The target is an MmcQ-like protein from Bacteroidota: MDLCERLPYAEECFPFNEETLVYKIGGKMFALIPLEKNGIIILKHSSESIEELKESHHGISEPAYLSKNHWIQVNTKRHGLHRHIKDWVEMSYNLVVAGLPKKEQQKYLA

The starting binder is an antibody Fv, with its heavy chain (HC) and light chain (LC) each numbered sequentially: VH: QVQLQESGPGLVAPSQSLSITCTVSGFSLTVYAVNWVRQPPGKGLEWLGMIASFGSTYYNSALKSRLSISKDNSKSQVFLKMNSLHTDDTARYYCAREYHEALDYWGQGTTLTVSS VL: DIVLTQSPASLSASVGETVTITCRASGNVYGELAWYQQKQGKSPQLLVYSASNLLDGVPSRFSGSGSGTQYSLKINSLQPEDFGSYYCQHSYSDVTTFGGGTKLEIK

The predicted pose of the binder on its target:
Amino acid sequence: MDLCERLPYAEECFPFNEETLVYKIGGKMFALIPLEKNGIIILKHSSESIEELKESHHGISEPAYLSKNHWIQVNTKRHGLHRHIKDWVEMSYNLVVAGLPKKEQQKYLA
Amino acid sequence: QVQLQESGPGLVAPSQSLSITCTVSGFSLTVYAVNWVRQPPGKGLEWLGMIASFGSTYYNSALKSRLSISKDNSKSQVFLKMNSLHTDDTARYYCAREYHEALDYWGQGTTLTVSS
Amino acid sequence: DIVLTQSPASLSASVGETVTITCRASGNVYGELAWYQQKQGKSPQLLVYSASNLLDGVPSRFSGSGSGTQYSLKINSLQPEDFGSYYCQHSYSDVTTFGGGTKLEIK
Repeated sequence: MDLCERLPYAEECFPFNEETLVYKIGGKMFALIPLEKNGIIILKHSSESIEELKESHHGISEPAYLSKNHWIQVNTKRHGLHRHIKDWVEMSYNLVVAGLPKKEQQKYLA
Repeated sequence: QVQLQESGPGLVAPSQSLSITCTVSGFSLTVYAVNWVRQPPGKGLEWLGMIASFGSTYYNSALKSRLSISKDNSKSQVFLKMNSLHTDDTARYYCAREYHEALDYWGQGTTLTVSS
Repeated sequence: DIVLTQSPASLSASVGETVTITCRASGNVYGELAWYQQKQGKSPQLLVYSASNLLDGVPSRFSGSGSGTQYSLKINSLQPEDFGSYYCQHSYSDVTTFGGGTKLEIK
């Protein structure tokens, strides 16, 4: 949660229910945290590398309710992943920003 | 085929700085972290640090004030810089790819000798 | 930082014997432990990751086990090519460390 709150202009909400915290940028989701599941975060990832990433990290799996071609589920309670989670959160944020209209992208640059 | 190759200066005088380049192929630095490890002659392995896929760095606690790791994803290169060298820094220096939080592919290493 | 203590520091054995090398951590590493083989003059090679997962291409006579603070590498039916040094490494915290190594020599 702290990493998501530190990103510029990140907004949090509960769009599905009180049990899933969602972080958005420009109205689009970049991180989902199921509050009932200890240590789980769901992040957007590049479709080009998503299968290779899942093969190289035991704690990465497919999310239940989001496109498996664009989203990963990360078990942050898996040991050793804390050195990677900051970067995966920032990757997700940047992927979502890059998909916004170019004029809106200027608000989030820096 | 995954490969890593270190290149460095070989011989450096005390108090100067070390720069070693790790050139990688067969994998993307945007997906895999790279670690640096050294081995003094006749001694064991010592972890120096790592750089994660988006650029976050982590360092050996005893050495972190002298170390800097950076990379250029477009050139497939990872850089190790170490300042204020002394003779105890004489070692073989390796870069290695991280896989399941372990190191599955290693370069051949490059030897650094710190001597007047 | 978590300190890894390997034992024994050196070991002599004959071809065909079974040997066990141990790695004790000063704190729980939760199975985030790897084993490496290093032959004289060569780079280390990964054998086992996550305590017990054998890397593809590593002979099945190698096996890793353990949990918490106690881990072991077992080599069944030792072969001539198995001589060298063996290292454990944990990946649990921000700072990772290697064990001091175990040198395996032919009798």

All structures and outcomes described here are computational predictions, not measurements.

The first trial makes LC S91A in CDR-L3, where the serine only grazes target H79, G80 and R83. As a result of the mutation, predicted affinity holds about level. The alanine backbone hydrogen-bonds to target R83, which also gains a salt bridge with HC E98 and a bond to the LC S93 backbone. The hydroxyl seems dispensable, but the new contacts bring no clear advantage, and the starting design is kept.

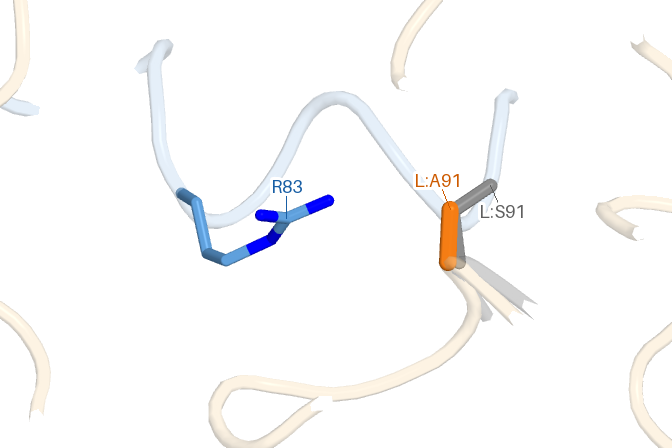
LC S91A beside target R83, with the old side chain in gray, the new one in orange and the target in blue. Each close-up shows one of several predicted models, with close polar atoms joined by dashes; the text counts only contacts that most of the models share.

Trial 2 combines HC Y58Q, LC E32L and LC D94E. The original residues rest against target R83, touch target H79 and hydrogen-bond to target H82, respectively. The mutations yield a binder predicted to grip far less firmly than the best design so far. It cannot be placed reliably on the target, so the loss cannot be traced to a particular contact.

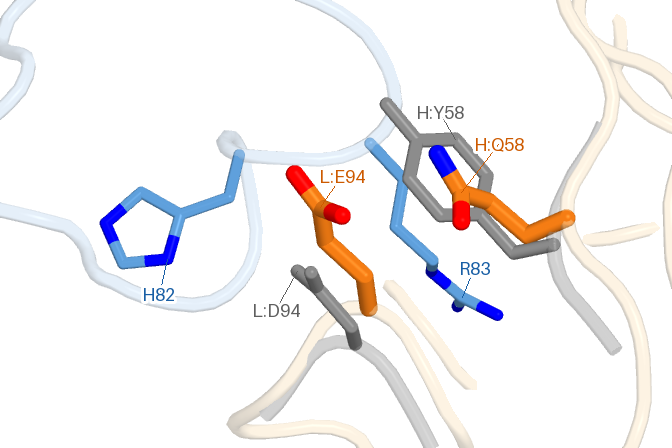
LC D94E and HC Y58Q with target H82 and R83.

Trial 3 makes HC Y58A, HC E98R and LC Y92I. The HC tyrosine lies against target R83, the glutamate hydrogen-bonds to target H84, and the LC tyrosine meets target H79. The computed effect on binding is strongly unfavorable, and no dependable bound structure emerges. A positive charge near target R83 could be repelled, although the loss of the aromatic rings may matter as much.

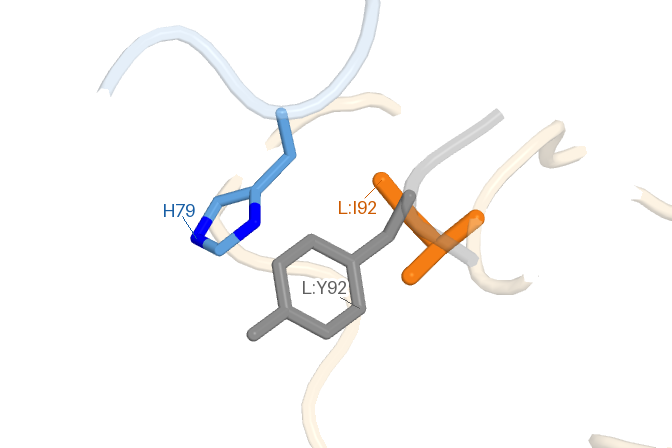
LC Y92I beside target H79.

Trial 4 pairs HC E101G with LC D94Y. The glutamate hydrogen-bonds to target H57 and sits against G80, while the aspartate bonds to target H82 through both backbone and side chain. With these mutations, predicted affinity decreases. The glycine merely brushes target R83, and the tyrosine lies against target H82 and R83 without the former bonds. Contacts appear elsewhere, including a salt bridge from HC E98 to target R83, but apparently do not make up for the lost polar interactions.

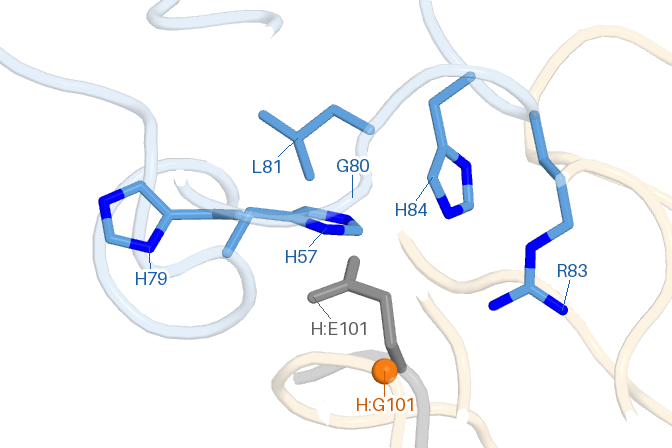
HC E101G among target H57, H79, G80, L81, R83 and H84.

Trial 5 introduces HC N35F in CDR-H1 and HC S53Y in CDR-H2. The asparagine has only marginal contact with target R83, as does the serine with target D87 and W88. The resulting binder is expected to hold the target much less firmly than the best design so far. Its placement is uncertain; one or both sites may lack room for a ring.

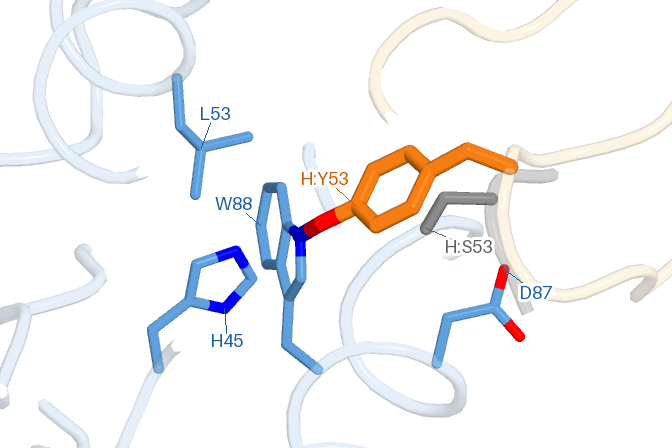
HC S53Y with target H45, L53, D87 and W88.

Trial 6 makes HC S53L and LC S93F. The HC serine skims target D87 and W88, and the LC serine skims target H82 and R83. The effect on modelled binding is strongly unfavorable, with no trustworthy arrangement of the complex. As in the preceding trial, light contact may not mean that a larger, more hydrophobic group will fit.

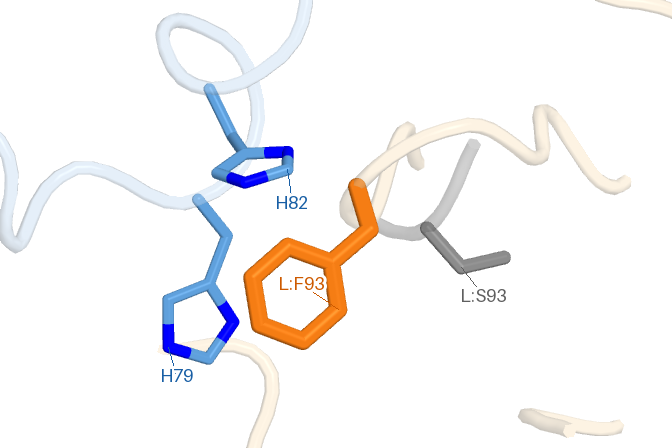
LC S93F near target H79 and H82.

Trial 7 combines HC V31F, Y32H and S56L. The valine lightly touches target S49, E52 and L53. The tyrosine lies against target E52 and S56 and hydrogen-bonds to the former, and the HC serine bonds to target D87. As a result of these mutations, predicted affinity falls sharply. No reliable complex is available to explain why, though leucine cannot replace a hydroxyl as a partner for a carboxylate.

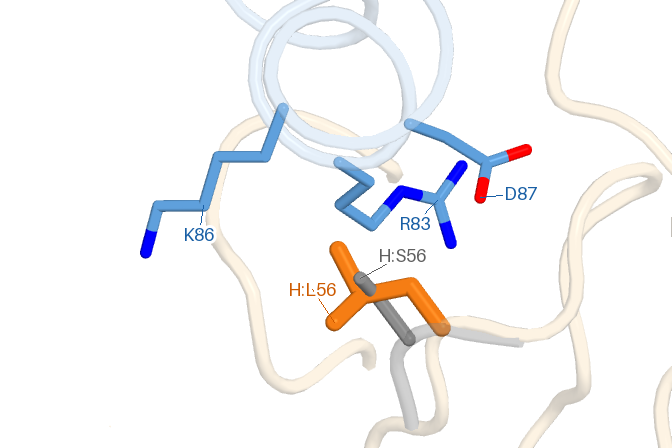
HC S56L with target R83, K86 and D87.

Trial 8 makes HC A52N alone, at a CDR-H2 position whose alanine scarcely reaches target R83, H84 and D87. The mutation yields a binder predicted to grip more firmly, and it becomes the best design so far. The asparagine hydrogen-bonds to the backbone of target R83 and to target D87, suggesting that its short amide suits the gap between them. Nearby, HC F54 trades target E90 for W88, and the backbones of HC F54 and G55 release target D87. Farther away, HC V31 settles against target E52, and LC E32 bonds to the backbone of target H79.

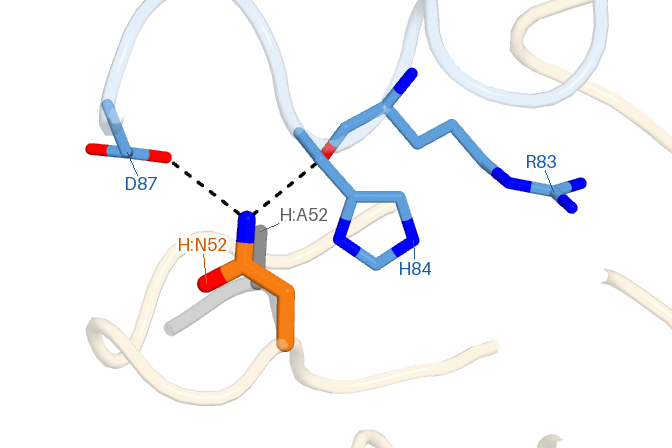
HC A52N with target R83, H84 and D87.

Trial 9 makes HC N52R, replacing the asparagine that now links target R83 and D87. The predicted effect on binding is strongly unfavorable, and the binder has no well-defined position. Arginine could in principle pair with target D87, but it is probably too long for this site and may be repelled by target R83. The asparagine stays.

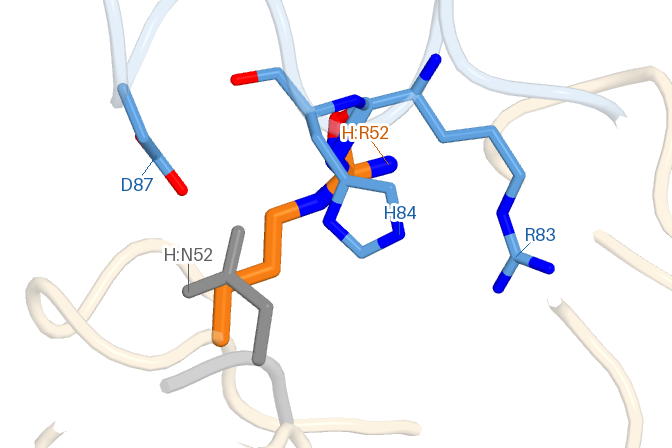
HC N52R with target R83, H84 and D87.

Trial 10 combines HC Y32W, HC H100N and LC Y92V. HC Y32 contacts target E52 and S56, and LC Y92 rests against target H79. HC H100, in CDR-H3, lies along target S56 to H58 and hydrogen-bonds to the backbones of target E55, S56 and H58. As a result of the mutations, predicted affinity increases, and all three are carried forward.

The tryptophan retains a hydrogen bond to target E52 and extends its contact to E55. The asparagine keeps the bonds to the target S56 and H58 backbones but gives up the one to E55, while the valine still meets target H79. In addition, the HC S28 backbone bonds to target E52, HC V31 reaches target L53, and LC Y49 meets target H58. Broader coverage of this helix and the adjoining loop may explain the gain, but no single mutation can be credited.

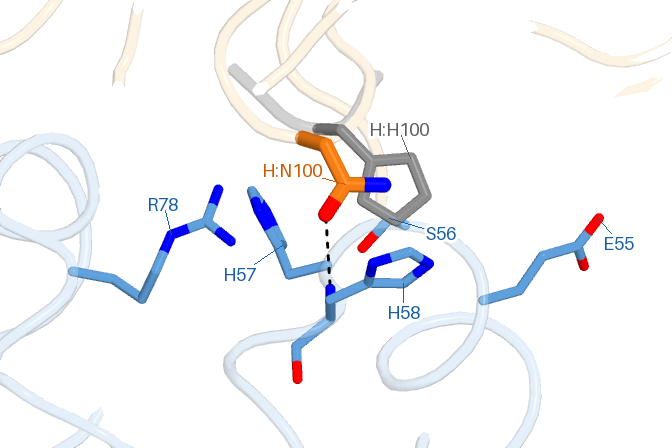
HC H100N with target E55, S56, H57, H58 and R78.

Trial 11 makes HC V31S, LC S50R and LC S91R. The valine sits against target E52 and L53, LC S50 hydrogen-bonds to target R78, and LC S91 grazes target G80, H82 and R83. The resulting binder is predicted to grip far less firmly than the best design so far. Each new residue forms hydrogen bonds, but LC R50 lies close to target R78, and LC R91 close to target R83. HC E98 loses its salt bridge to target R83, and HC S28 and W32 lose contacts with target E52. Repulsion between arginines plausibly outweighs the added bonds.

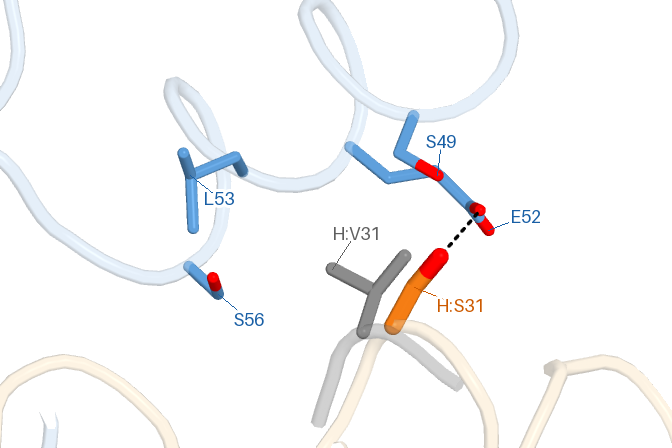
HC V31S with target S49, E52, L53 and S56.

Trial 12 introduces HC S28D, HC N52Q and LC S93R. The serines bond through their backbones to target E52 and H82, respectively, and the asparagine bridges target R83 and D87. The computed effect on binding is strongly unfavorable. Both backbone bonds from the former serine positions survive, but the aspartate puts negative charge beside target E52. The longer glutamine keeps target R83 yet bonds to H84 in place of D87, and HC F54 and G55 revert to their starting contacts. Either the repulsion or this rearrangement could contribute, as could the contacts LC E32 loses with target R78 and H79.

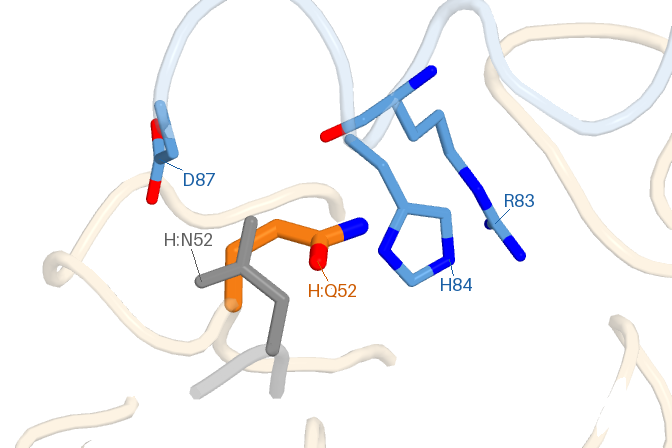
HC N52Q with target R83, H84 and D87.

Trial 13 makes HC F27H in CDR-H1, where the phenylalanine has only glancing contact with target E52. With this mutation, predicted affinity is essentially unchanged. The histidine is just as peripheral, which suggests that neither ring contributes much to the interface. The phenylalanine is retained.

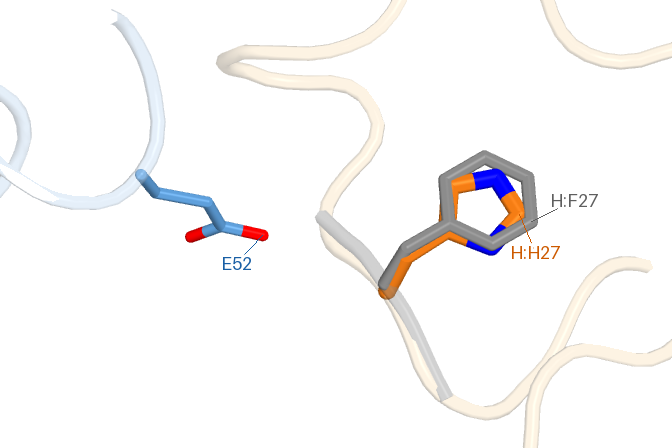
HC F27H near target E52.

Trial 14 combines HC F27M, HC A33V and LC Y30E. The two HC residues just reach target E52 and H84, respectively, while the tyrosine leans on target H79. The mutations yield a binder expected to hold far less firmly than the best design so far. The valine presses against target H84 and the glutamate hydrogen-bonds to target H79, but the methionine makes no lasting contact. HC S28, Y99 and N100 lose contacts with target E52, S56 and H57, respectively, so the local gains may come at the cost of unseating the HC loops.

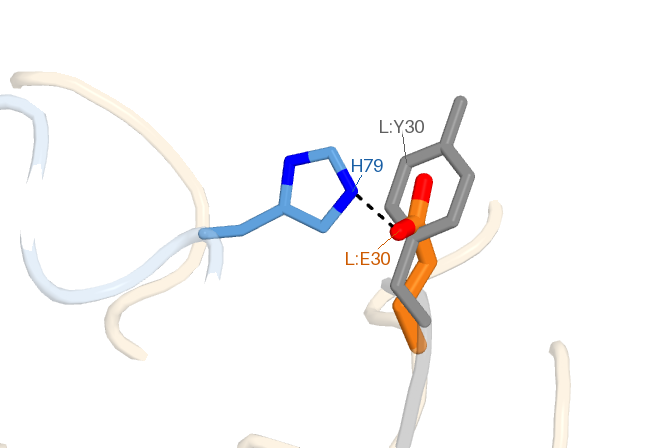
LC Y30E beside target H79.

Trial 15 makes LC Y30F, Y49G and S91G. LC Y30 touches target H79, the framework residue LC Y49 touches target H58, and the serine skims target G80, H82 and R83. The effect on predicted binding is strongly unfavorable. The phenylalanine and LC G91 keep much the same contacts as before, but LC G49 no longer reaches the target. LC E32 also loses its interactions with target R78 and the backbones of H79 and G80. The glycines may remove support for this side of the interface, which a new bond from HC N100 to target H58 does not offset.

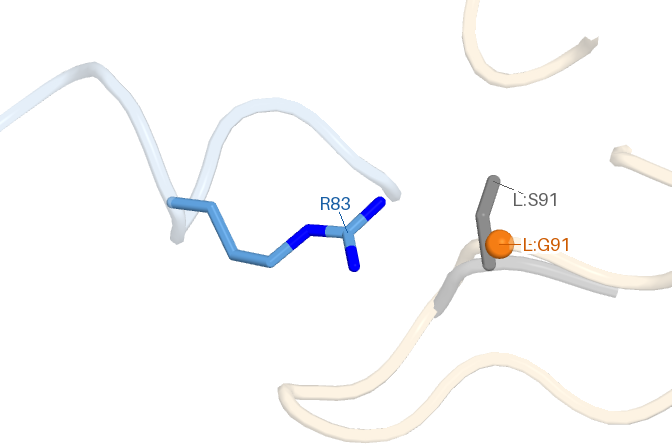
LC S91G near target R83.

Trial 16 pairs HC Y58W with LC S91A. The tyrosine lies against target R83, and the serine lightly touches target G80, H82 and R83. As a result of the pair, predicted affinity increases, and both mutations join the best design so far. The new residues meet the same partners as the old, so the contacts alone do not explain the gain. The larger indole may offer target R83 a better surface for a cation–π interaction. The neutral result for LC S91A alone fits that reading, but it comes from an earlier design, and a joint effect remains possible.

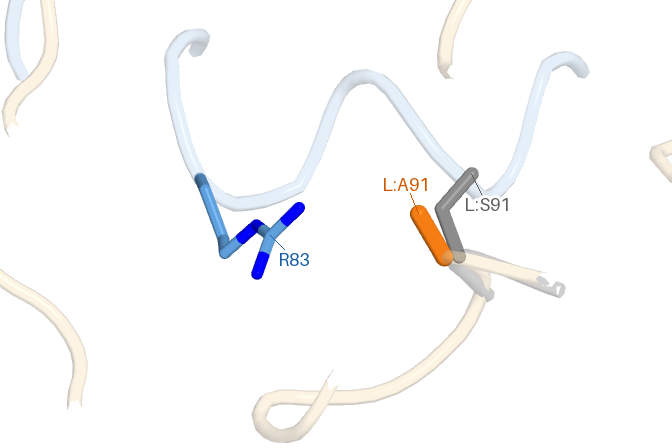
LC S91A near target R83.

Trial 17 makes HC S56T in CDR-H2, where the serine hydrogen-bonds to target D87. The mutation yields a binder predicted to grip about as firmly as the best design so far. Threonine preserves the bond, and its extra methyl group appears to make little difference. The serine is kept.

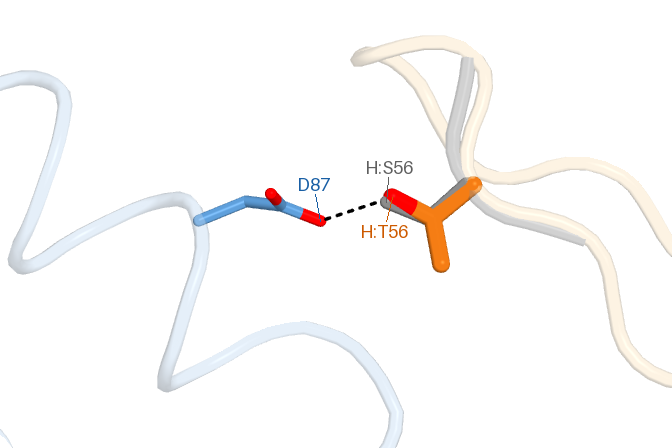
HC S56T beside target D87.

The best design overall carries HC Y32W, A52N, Y58W and H100N with LC S91A and Y92V. Its interface is modelled with confidence, and it is predicted to bind far better than the starting design.

Its sequence is: VH: QVQLQESGPGLVAPSQSLSITCTVSGFSLTVWAVNWVRQPPGKGLEWLGMINSFGSTWYNSALKSRLSISKDNSKSQVFLKMNSLHTDDTARYYCAREYNEALDYWGQGTTLTVSS VL: DIVLTQSPASLSASVGETVTITCRASGNVYGELAWYQQKQGKSPQLLVYSASNLLDGVPSRFSGSGSGTQYSLKINSLQPEDFGSYYCQHAVSDVTTFGGGTKLEIK

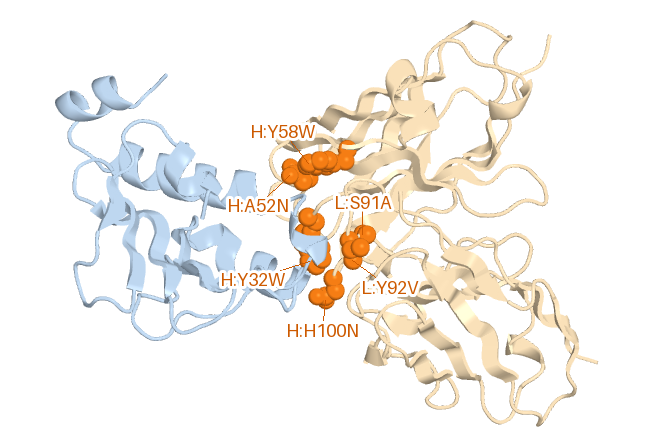
The whole final complex, with the target in pale blue, the binder in pale orange and the side chains that differ from the start as orange spheres.

Against this target, the predictions favor aromatic and acidic partners for target R83, with HC W58 lying against it and HC E98 forming a salt bridge while also bonding to target H84. Beside target D87 they favor short polar side chains: asparagine at HC 52, and serine or threonine at HC 56. HC F54 adds hydrophobic contact with target W88 and M91. Along target E52 to H58, the preferred combination has a broad aromatic at HC 32, valine at HC 31, a backbone-binding amide at HC 100 and tyrosine at LC 49. Target R78 to H82 is held by polar contacts from HC E101 and LC E32, S50 and D94, with LC Y30 and V92 against target H79 and a small residue at LC 91.

The predictions disfavor positive charge near target R78 and R83, negative charge beside target E52, longer side chains at HC 52, bulk at HC 53, and glycine in place of contacting side chains. Most of these cautions rest on combined mutations, so they are less certain for any one position. Across the trials, new hydrogen bonds accompany better predicted binding only when nearby charges are compatible and the existing interface is largely preserved.